# Shaping a minibinder against ferrous iron transport protein A

Our target was ferrous iron transport protein A from a Chloroflexota bacterium. The site lay across several of its strands, an adjoining loop and the end of its chain.

The target sequence: MVSLPPELAAKVEHAPNAPVDLIVRVKDDPSAHVHELESLGWIVRRTFSLTPSVAIKGPASASLALANKNWVLAIEEDKPVHTM

The starting minibinder, 93 residues long: GEIEFRFEKEGGNVFAVIRDEDTGREYRVNLSNYFKDDDPYRSAQDAAERFAQVLYEKLREAGVDESVVEAVARRVEQDSEDFYREALEVLRQ

A model of the two together, with the target as the first chain:
Amino acid sequence: MVSLPPELAAKVEHAPNAPVDLIVRVKDDPSAHVHELESLGWIVRRTFSLTPSVAIKGPASASLALANKNWVLAIEEDKPVHTM
Amino acid sequence: GEIEFRFEKEGGNVFAVIRDEDTGREYRVNLSNYFKDDDPYRSAQDAAERFAQVLYEKLREAGVDESVVEAVARRVEQDSEDFYREALEVLRQ
């Protein structure tokens, strides 16, 4: 079980239907978890190989079920990177 | 906060330049050695995947904050051919 970042936890409590963009870091092949994530109601945007993870979008409250999955290493909100 | 990422040429070298708005920290990481290994191109995808991996490794070696490394690595992996080409263009300016 992993802890939700404080800002995400606050959204779960105060704005459970607010859309969130998350990065879910995983222990193994991220593609193995795509169907389960979709069954939980997440939109899976893509997977990443260098830092094994899955980018997903959905309501903040759906994060609670993810925190308990044994294949989840960490959950964080996606941080934008702007090119100049 | 956001992360700003660009390539810069300095002398005969190309650098990854990264600024983290949350901390105000700026990192400059030399990427030029990647381009000195003249390997015949098998495909643009293979070259770009190697570039993304080398960039990730170089940022970690330079002591860039782990969360910043991971965010930049994910962004580069999304468009690795575009980033590879851009770095090469900057180097050849």

At the outset, the binder's first strand paired with the target's tail, P80 to M84, while its third helix lay across target I23, R25 and R46 to T51. A script chose the replacements, and each round began from the best design so far, which we'll call the template. Every structure and every change in binding here was computed by a model, and none was measured.

## The paired strand and the third helix

Round one brought E2V, I3P and Y56F. Binder E2 had hydrogen-bonded to target H82, binder I3 had paired with the backbone of target P80 and H82, and binder Y56 had rested on target T51. Predicted affinity fell sharply, and the model could not place the binder reliably. Proline lacks a backbone amide hydrogen, so broken strand pairing was a plausible cause, though I3P was not tested alone.

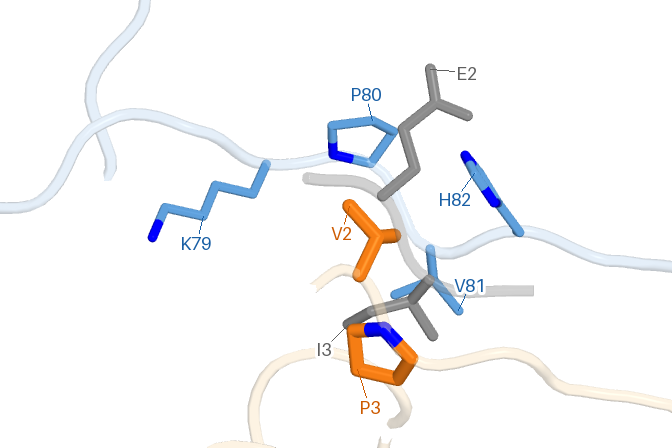
I3P and E2V beside target K79 to H82, with old side chains gray, new ones orange and target residues blue. The close-ups each come from a single predicted structure, whose polar contacts are dashed; the text goes by what most predictions agree on, which may be fewer bonds.

Round two tried V72K, where the valine had only grazed target V81. Predicted affinity dropped steeply, leaving no trustworthy pose. So faint a contact hardly explained the loss; perhaps lysine disturbed the binder's own packing.

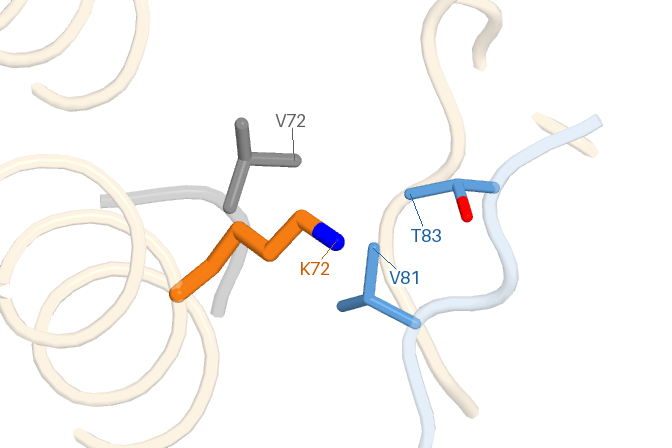
V72K, laid onto the template's pose, near target V81 and T83.

Next came E4L, R74F and Q78M. The glutamate had touched target M84, the arginine target I23 and F48, and the glutamine target R46 and F48. There was a large fall in predicted affinity, and the binder's position became uncertain. Adding hydrophobic groups beside hydrophobic partners was evidently not enough, but no single replacement could be blamed.

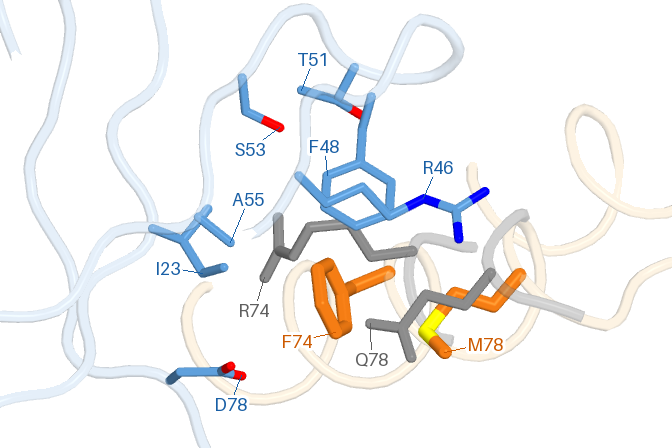
R74F and Q78M near target I23, R46 and F48.

Round four combined Q53T, R74G and R75Q. Binder Q53 had leaned on target L50, binder R74 on target I23 and F48, and binder R75 on target V81. Predicted affinity plunged, with no dependable complex. Glycine removes the side chain and tends to loosen a helix, either of which may have contributed.

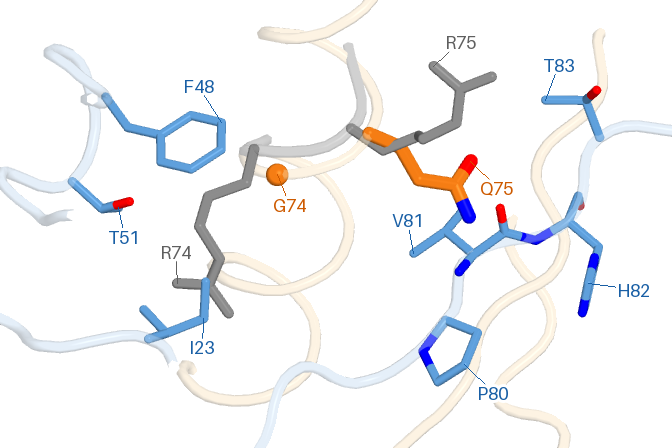
R74G and R75Q, overlaid on the template's pose, near target I23, F48 and V81.

## Around target K79 and R25

Round five made D22N, at a loop aspartate that had formed a salt bridge with target K79. Predicted affinity held about level, and the template stayed. The asparagine scarcely reached that lysine, and binder D20 lost its bridge to it too, suggesting that these charge pairs contributed little.

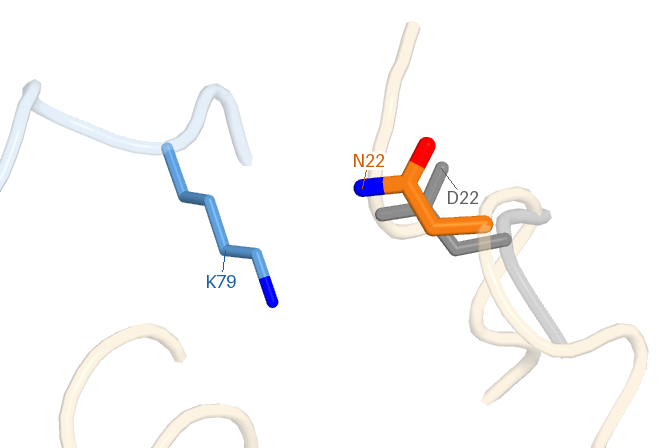
D22N beside target K79.

Round six introduced F5H, E70W and Q78V. Binder F5 had paired with the backbone of target H82 and M84, binder E70 had bridged to target R25, and binder Q78 had touched target R46 and F48. Predicted affinity fell. The histidine kept the pairing and added hydrogen bonds to target H82 and T83, but the tryptophan gave up the salt bridge and the valine lost target F48. Binder F83 also left target T83. Those losses may have outweighed the gains.

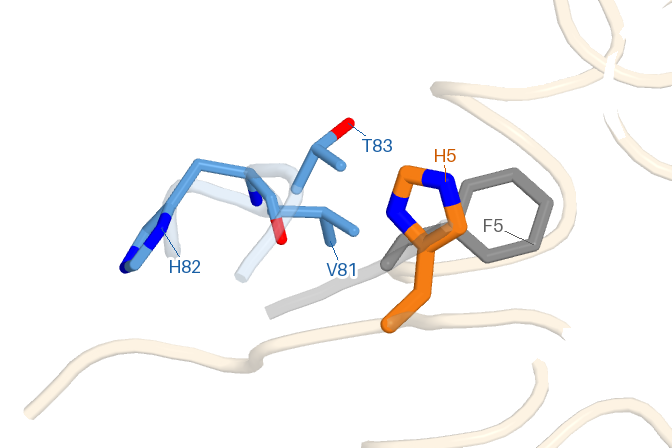
F5H beside target V81, H82 and T83.

Round seven tried E66R, at a third-helix position with no lasting target contact. Predicted affinity rose, and this became the template. The arginine sat near target R25, a like charge, while binder E70 stopped packing against that residue. The contacts did not explain the gain.

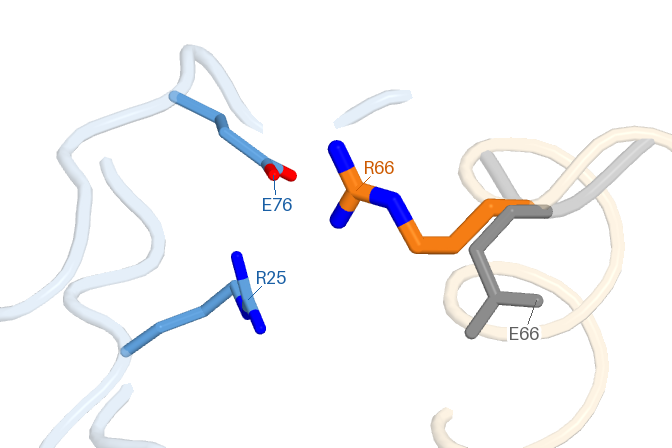
E66R near target R25 and E76.

## The target's tail and the L50 loop

In round eight we had E2S, E4L and Q78A. Binder E2 had touched target P80 and hydrogen-bonded to target H82, binder E4 had just brushed that histidine, and binder Q78 had rested on target R46. Predicted affinity went up, and all three were carried forward. The serine kept only target P80, the alanine still met target R46, and the leucine lay against target H82 and M84. Nonpolar cover over the paired strands may have helped, although the leucine's share was not isolated.

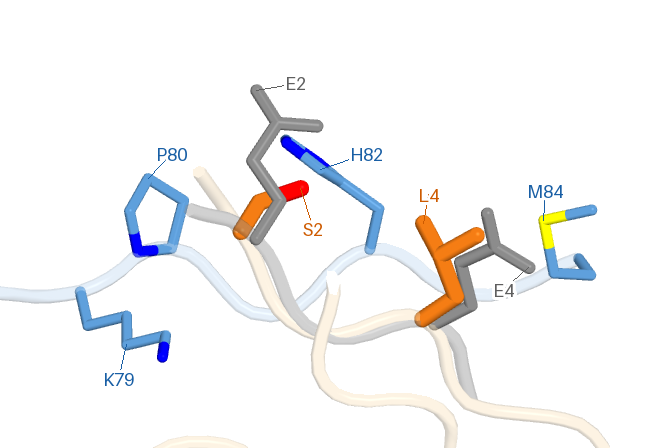
E2S and E4L beside target P80, H82 and M84.

Round nine brought A52L, E70R and E86R. Binder A52 had scarcely reached target L50, and binder E86 had no regular partner. Binder E70 had bridged to target R25, but also sat near the negative target E76. Predicted affinity rose, giving a new template. The leucine settled against target L50, joined by binder Y56, while binder R86 still had no steady contact. Notice the exchange at binder position 70: arginine now bridged to target E76 and lay along target R25 and T51, despite the nearby positive charge. That exchange, the fuller packing, or both probably accounted for the rise.

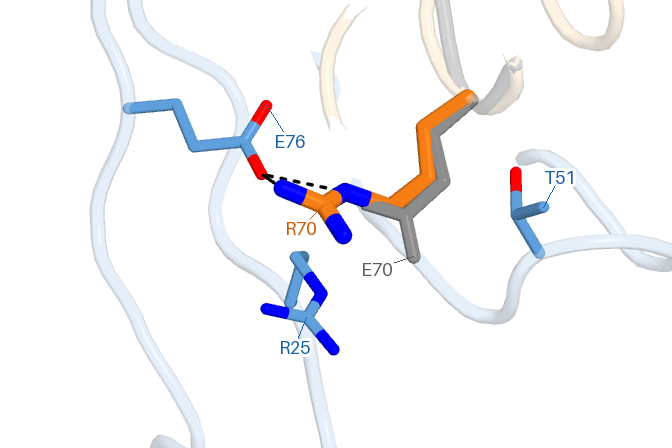
E70R among target R25, T51 and E76.

Round ten made A71R, R74Y and E77K. The alanine had grazed target K79 and V81, and the arginine had covered target I23 and F48 while bridging to target E76. The glutamate had hydrogen-bonded to the backbone of target S49 and L50. Predicted affinity fell a long way, and no convincing pose emerged. Tyrosine could not supply the salt bridge, nor could lysine accept those hydrogen bonds, so both were reasonable suspects.

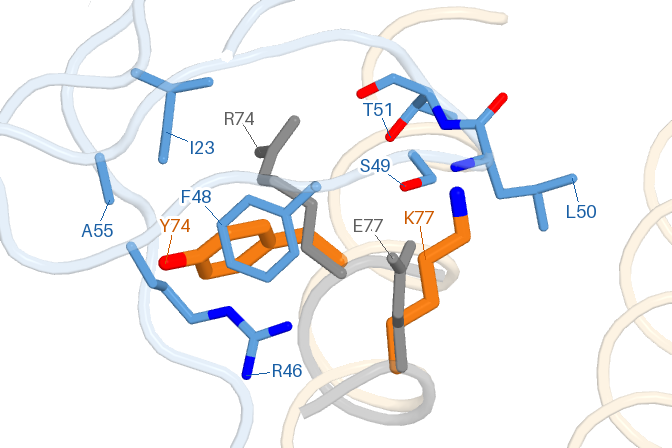
E77K and R74Y, placed on the template's pose, near target I23 and F48 to T51.

Round eleven tried S2E, L52A and R70A. The serine had touched target P80, the leucine target L50, and the arginine target R25, T51 and E76. The result was a steep fall in predicted affinity. The glutamate regained its hydrogen bond to target H82, but both alanines made only glancing contact. Undoing the packing and salt bridge from round nine seemed the likeliest cost.

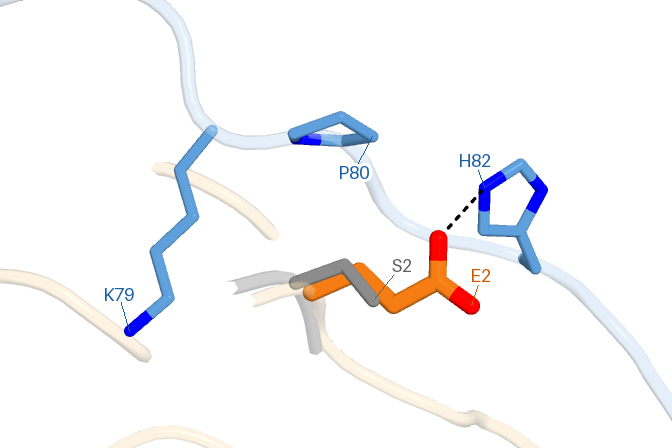
S2E beside target K79, P80 and H82.

## The face around target F48

Round twelve brought A71F, A73M and A78Y. These alanines had lightly touched the target at K79 and V81, at L50 and T51, and at R46 and F48, respectively. Predicted affinity declined. Yet the phenylalanine reached target D78 and K79, the methionine met target L50, and the tyrosine covered target R46 and F48 and hydrogen-bonded to the backbone of target T47. The added contacts left the fall unexplained, though crowding was possible.

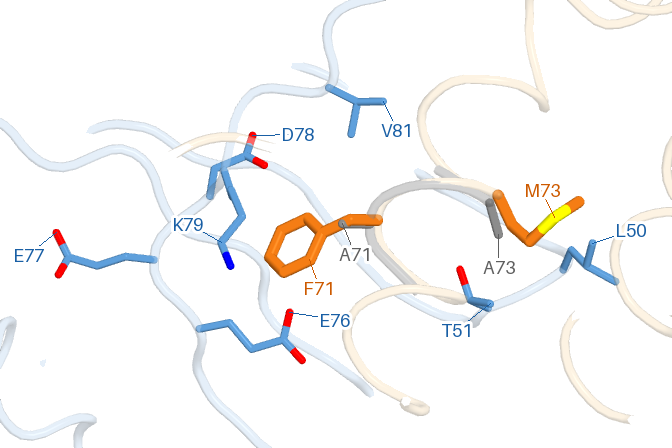
A71F and A73M near target L50, D78 and K79.

Round thirteen made just E77W. The glutamate had rested on target F48 and S49 and held the backbone of target S49 and L50. Predicted affinity dropped heavily, and the model found no reliable placement. A carboxylate is well suited to a loop's backbone amides, and the bulky indole probably could not stand in for it.

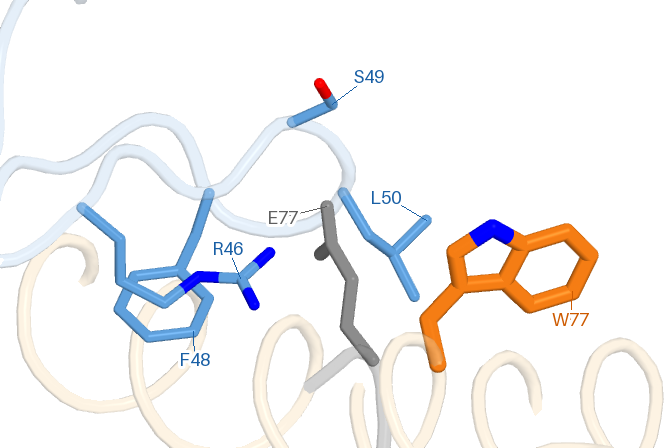
E77W, superimposed on the template's pose, beside target F48, S49 and L50.

Then came R6K, Y56A and A78E. The arginine had lain against target M84, the tyrosine against target L50 and T51, and the alanine just within reach of target R46 and F48. Predicted affinity was essentially unchanged, so the template was retained. The lysine kept target M84, and the new alanine lost most of the loop contact. The glutamate touched target R46 and F48 and bridged to target R45. A gain and a loss may have cancelled, or neither mattered much.

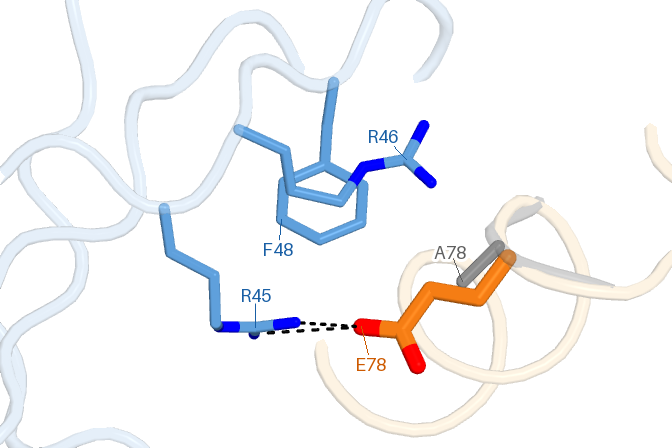
A78E near target R45, R46 and F48.

## Between target I23 and V81

Round fifteen combined F5W, D22T and R74S. The phenylalanine had paired with the target's tail, the aspartate had bridged to target K79, and the arginine had engaged target I23, F48 and E76. Predicted affinity fell sharply, with the pose left unresolved. Since losing the aspartate's bridge had been tolerated earlier, suspicion rested more on the other two replacements.

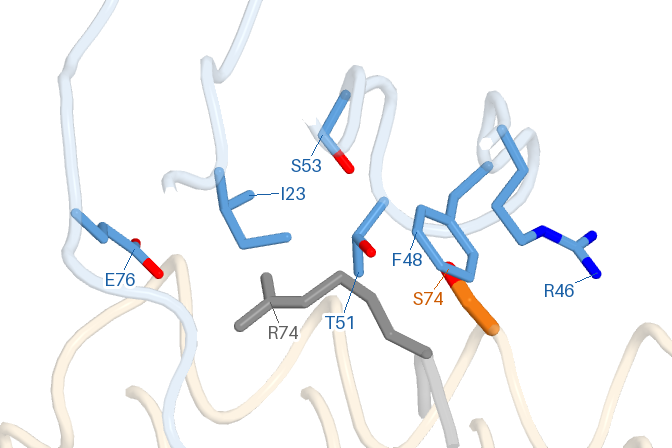
R74S, laid onto the template's pose, near target I23, F48 and E76.

Round sixteen tried I3L, R70Q and R75F. Binder I3 had touched target K79 and V81, binder R70 had bridged to target E76, and binder R75 had leaned on target V81. Predicted affinity sank far below the template's. The leucine preserved the isoleucine's contacts and the phenylalanine spread over target V81 to T83, although binder L4 slipped off target H82. The glutamine only skimmed its neighbours, again suggesting that arginine mattered at binder position 70.

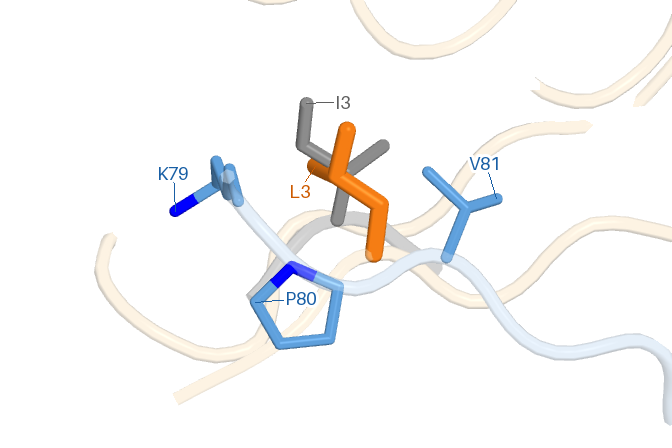
I3L beside target K79, P80 and V81.

In round seventeen, R74W alone replaced the arginine that spanned target I23, F48 and E76. Predicted affinity tumbled, and no credible pose remained. This spot apparently suited a slender, flexible side chain with a charged tip, a reading consistent with every earlier replacement there.

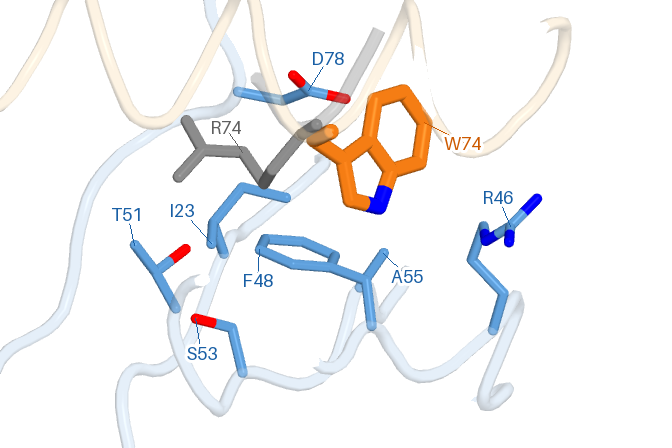
R74W near target I23, F48 and S53.

Round eighteen brought D37E, R70A and A78R. The aspartate had no steady partner, the arginine had engaged target R25, T51 and E76, and the alanine had brushed target R46 and F48. Predicted affinity fell greatly. Binder E37 stayed out of contact, and binder A70 only grazed target T51. Binder R78 lay on target R46 and F48 and bridged to target D78, which apparently could not make up for the lost contacts.

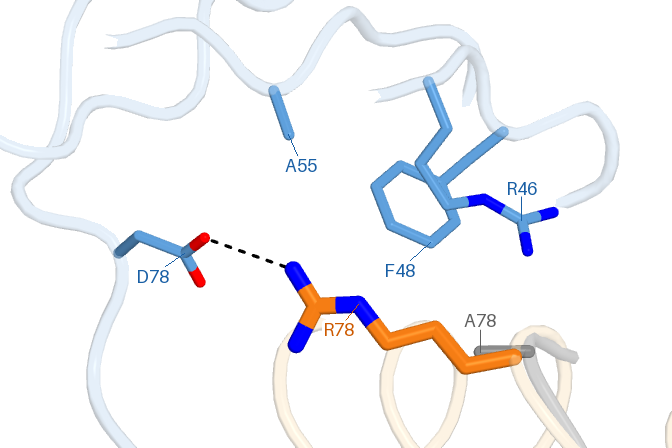
A78R near target R46, F48 and D78.

Round nineteen made F5S, Y56M and V72W. The phenylalanine had paired with target H82 and M84, the tyrosine had covered target L50 and T51, and the valine had grazed target V81. We saw a large drop in predicted affinity. The serine kept the pairing and added hydrogen bonds, the tryptophan pressed on target V81, and the methionine nearly lost the loop. Because round fourteen had tolerated a similar loss at the loop, disturbed packing within the binder was a possible cause.

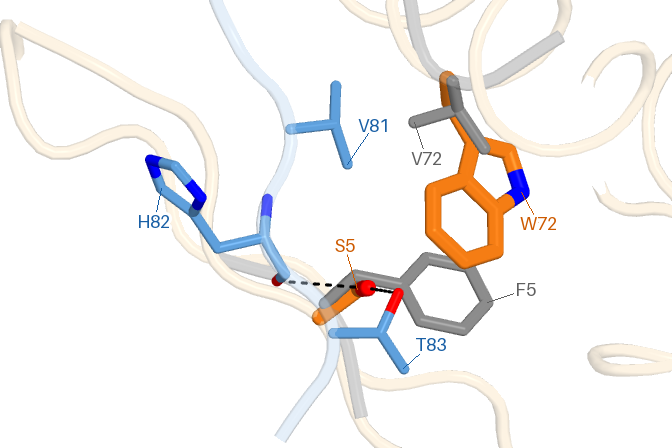
F5S and V72W beside target V81, H82 and T83.

## The whole interface

The best design was the template from round nine, with predicted affinity far above the start. It carried E2S, E4L, A52L, E66R, E70R, Q78A and E86R.

Its sequence: GSILFRFEKEGGNVFAVIRDEDTGREYRVNLSNYFKDDDPYRSAQDAAERFLQVLYEKLREAGVDRSVVRAVARRVEADSEDFYRRALEVLRQ

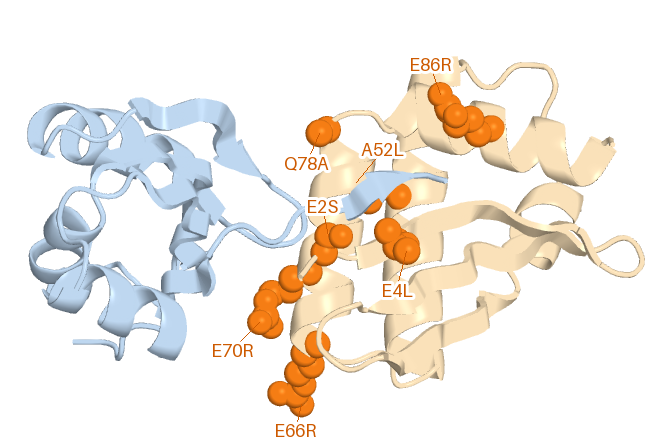
The final complex, with the target pale blue, the binder pale orange and side chains that differ from the start as orange spheres.

So what did this target want? The predictions favored a binder strand pairing through positions 3 and 5 with the target's tail, with leucine at 4 over target H82 and M84. Leucine at binder 52 covered target L50, though both leucines arrived alongside other replacements. On the binder's third helix, they favored R70 and R74 reaching target E76, with the latter lying across target I23 and F48, and binder E77 holding the backbone of target S49 and L50. Arginine at binder 66 helped for reasons unclear, while the bridges to target K79 seemed dispensable.

The predictions most clearly disfavored tryptophan at binder 74 or 77 and lysine at 72. Combined replacements also argued against proline in the paired strand, giving up either arginine facing target E76, and adding bulk along the helix merely to make more contact.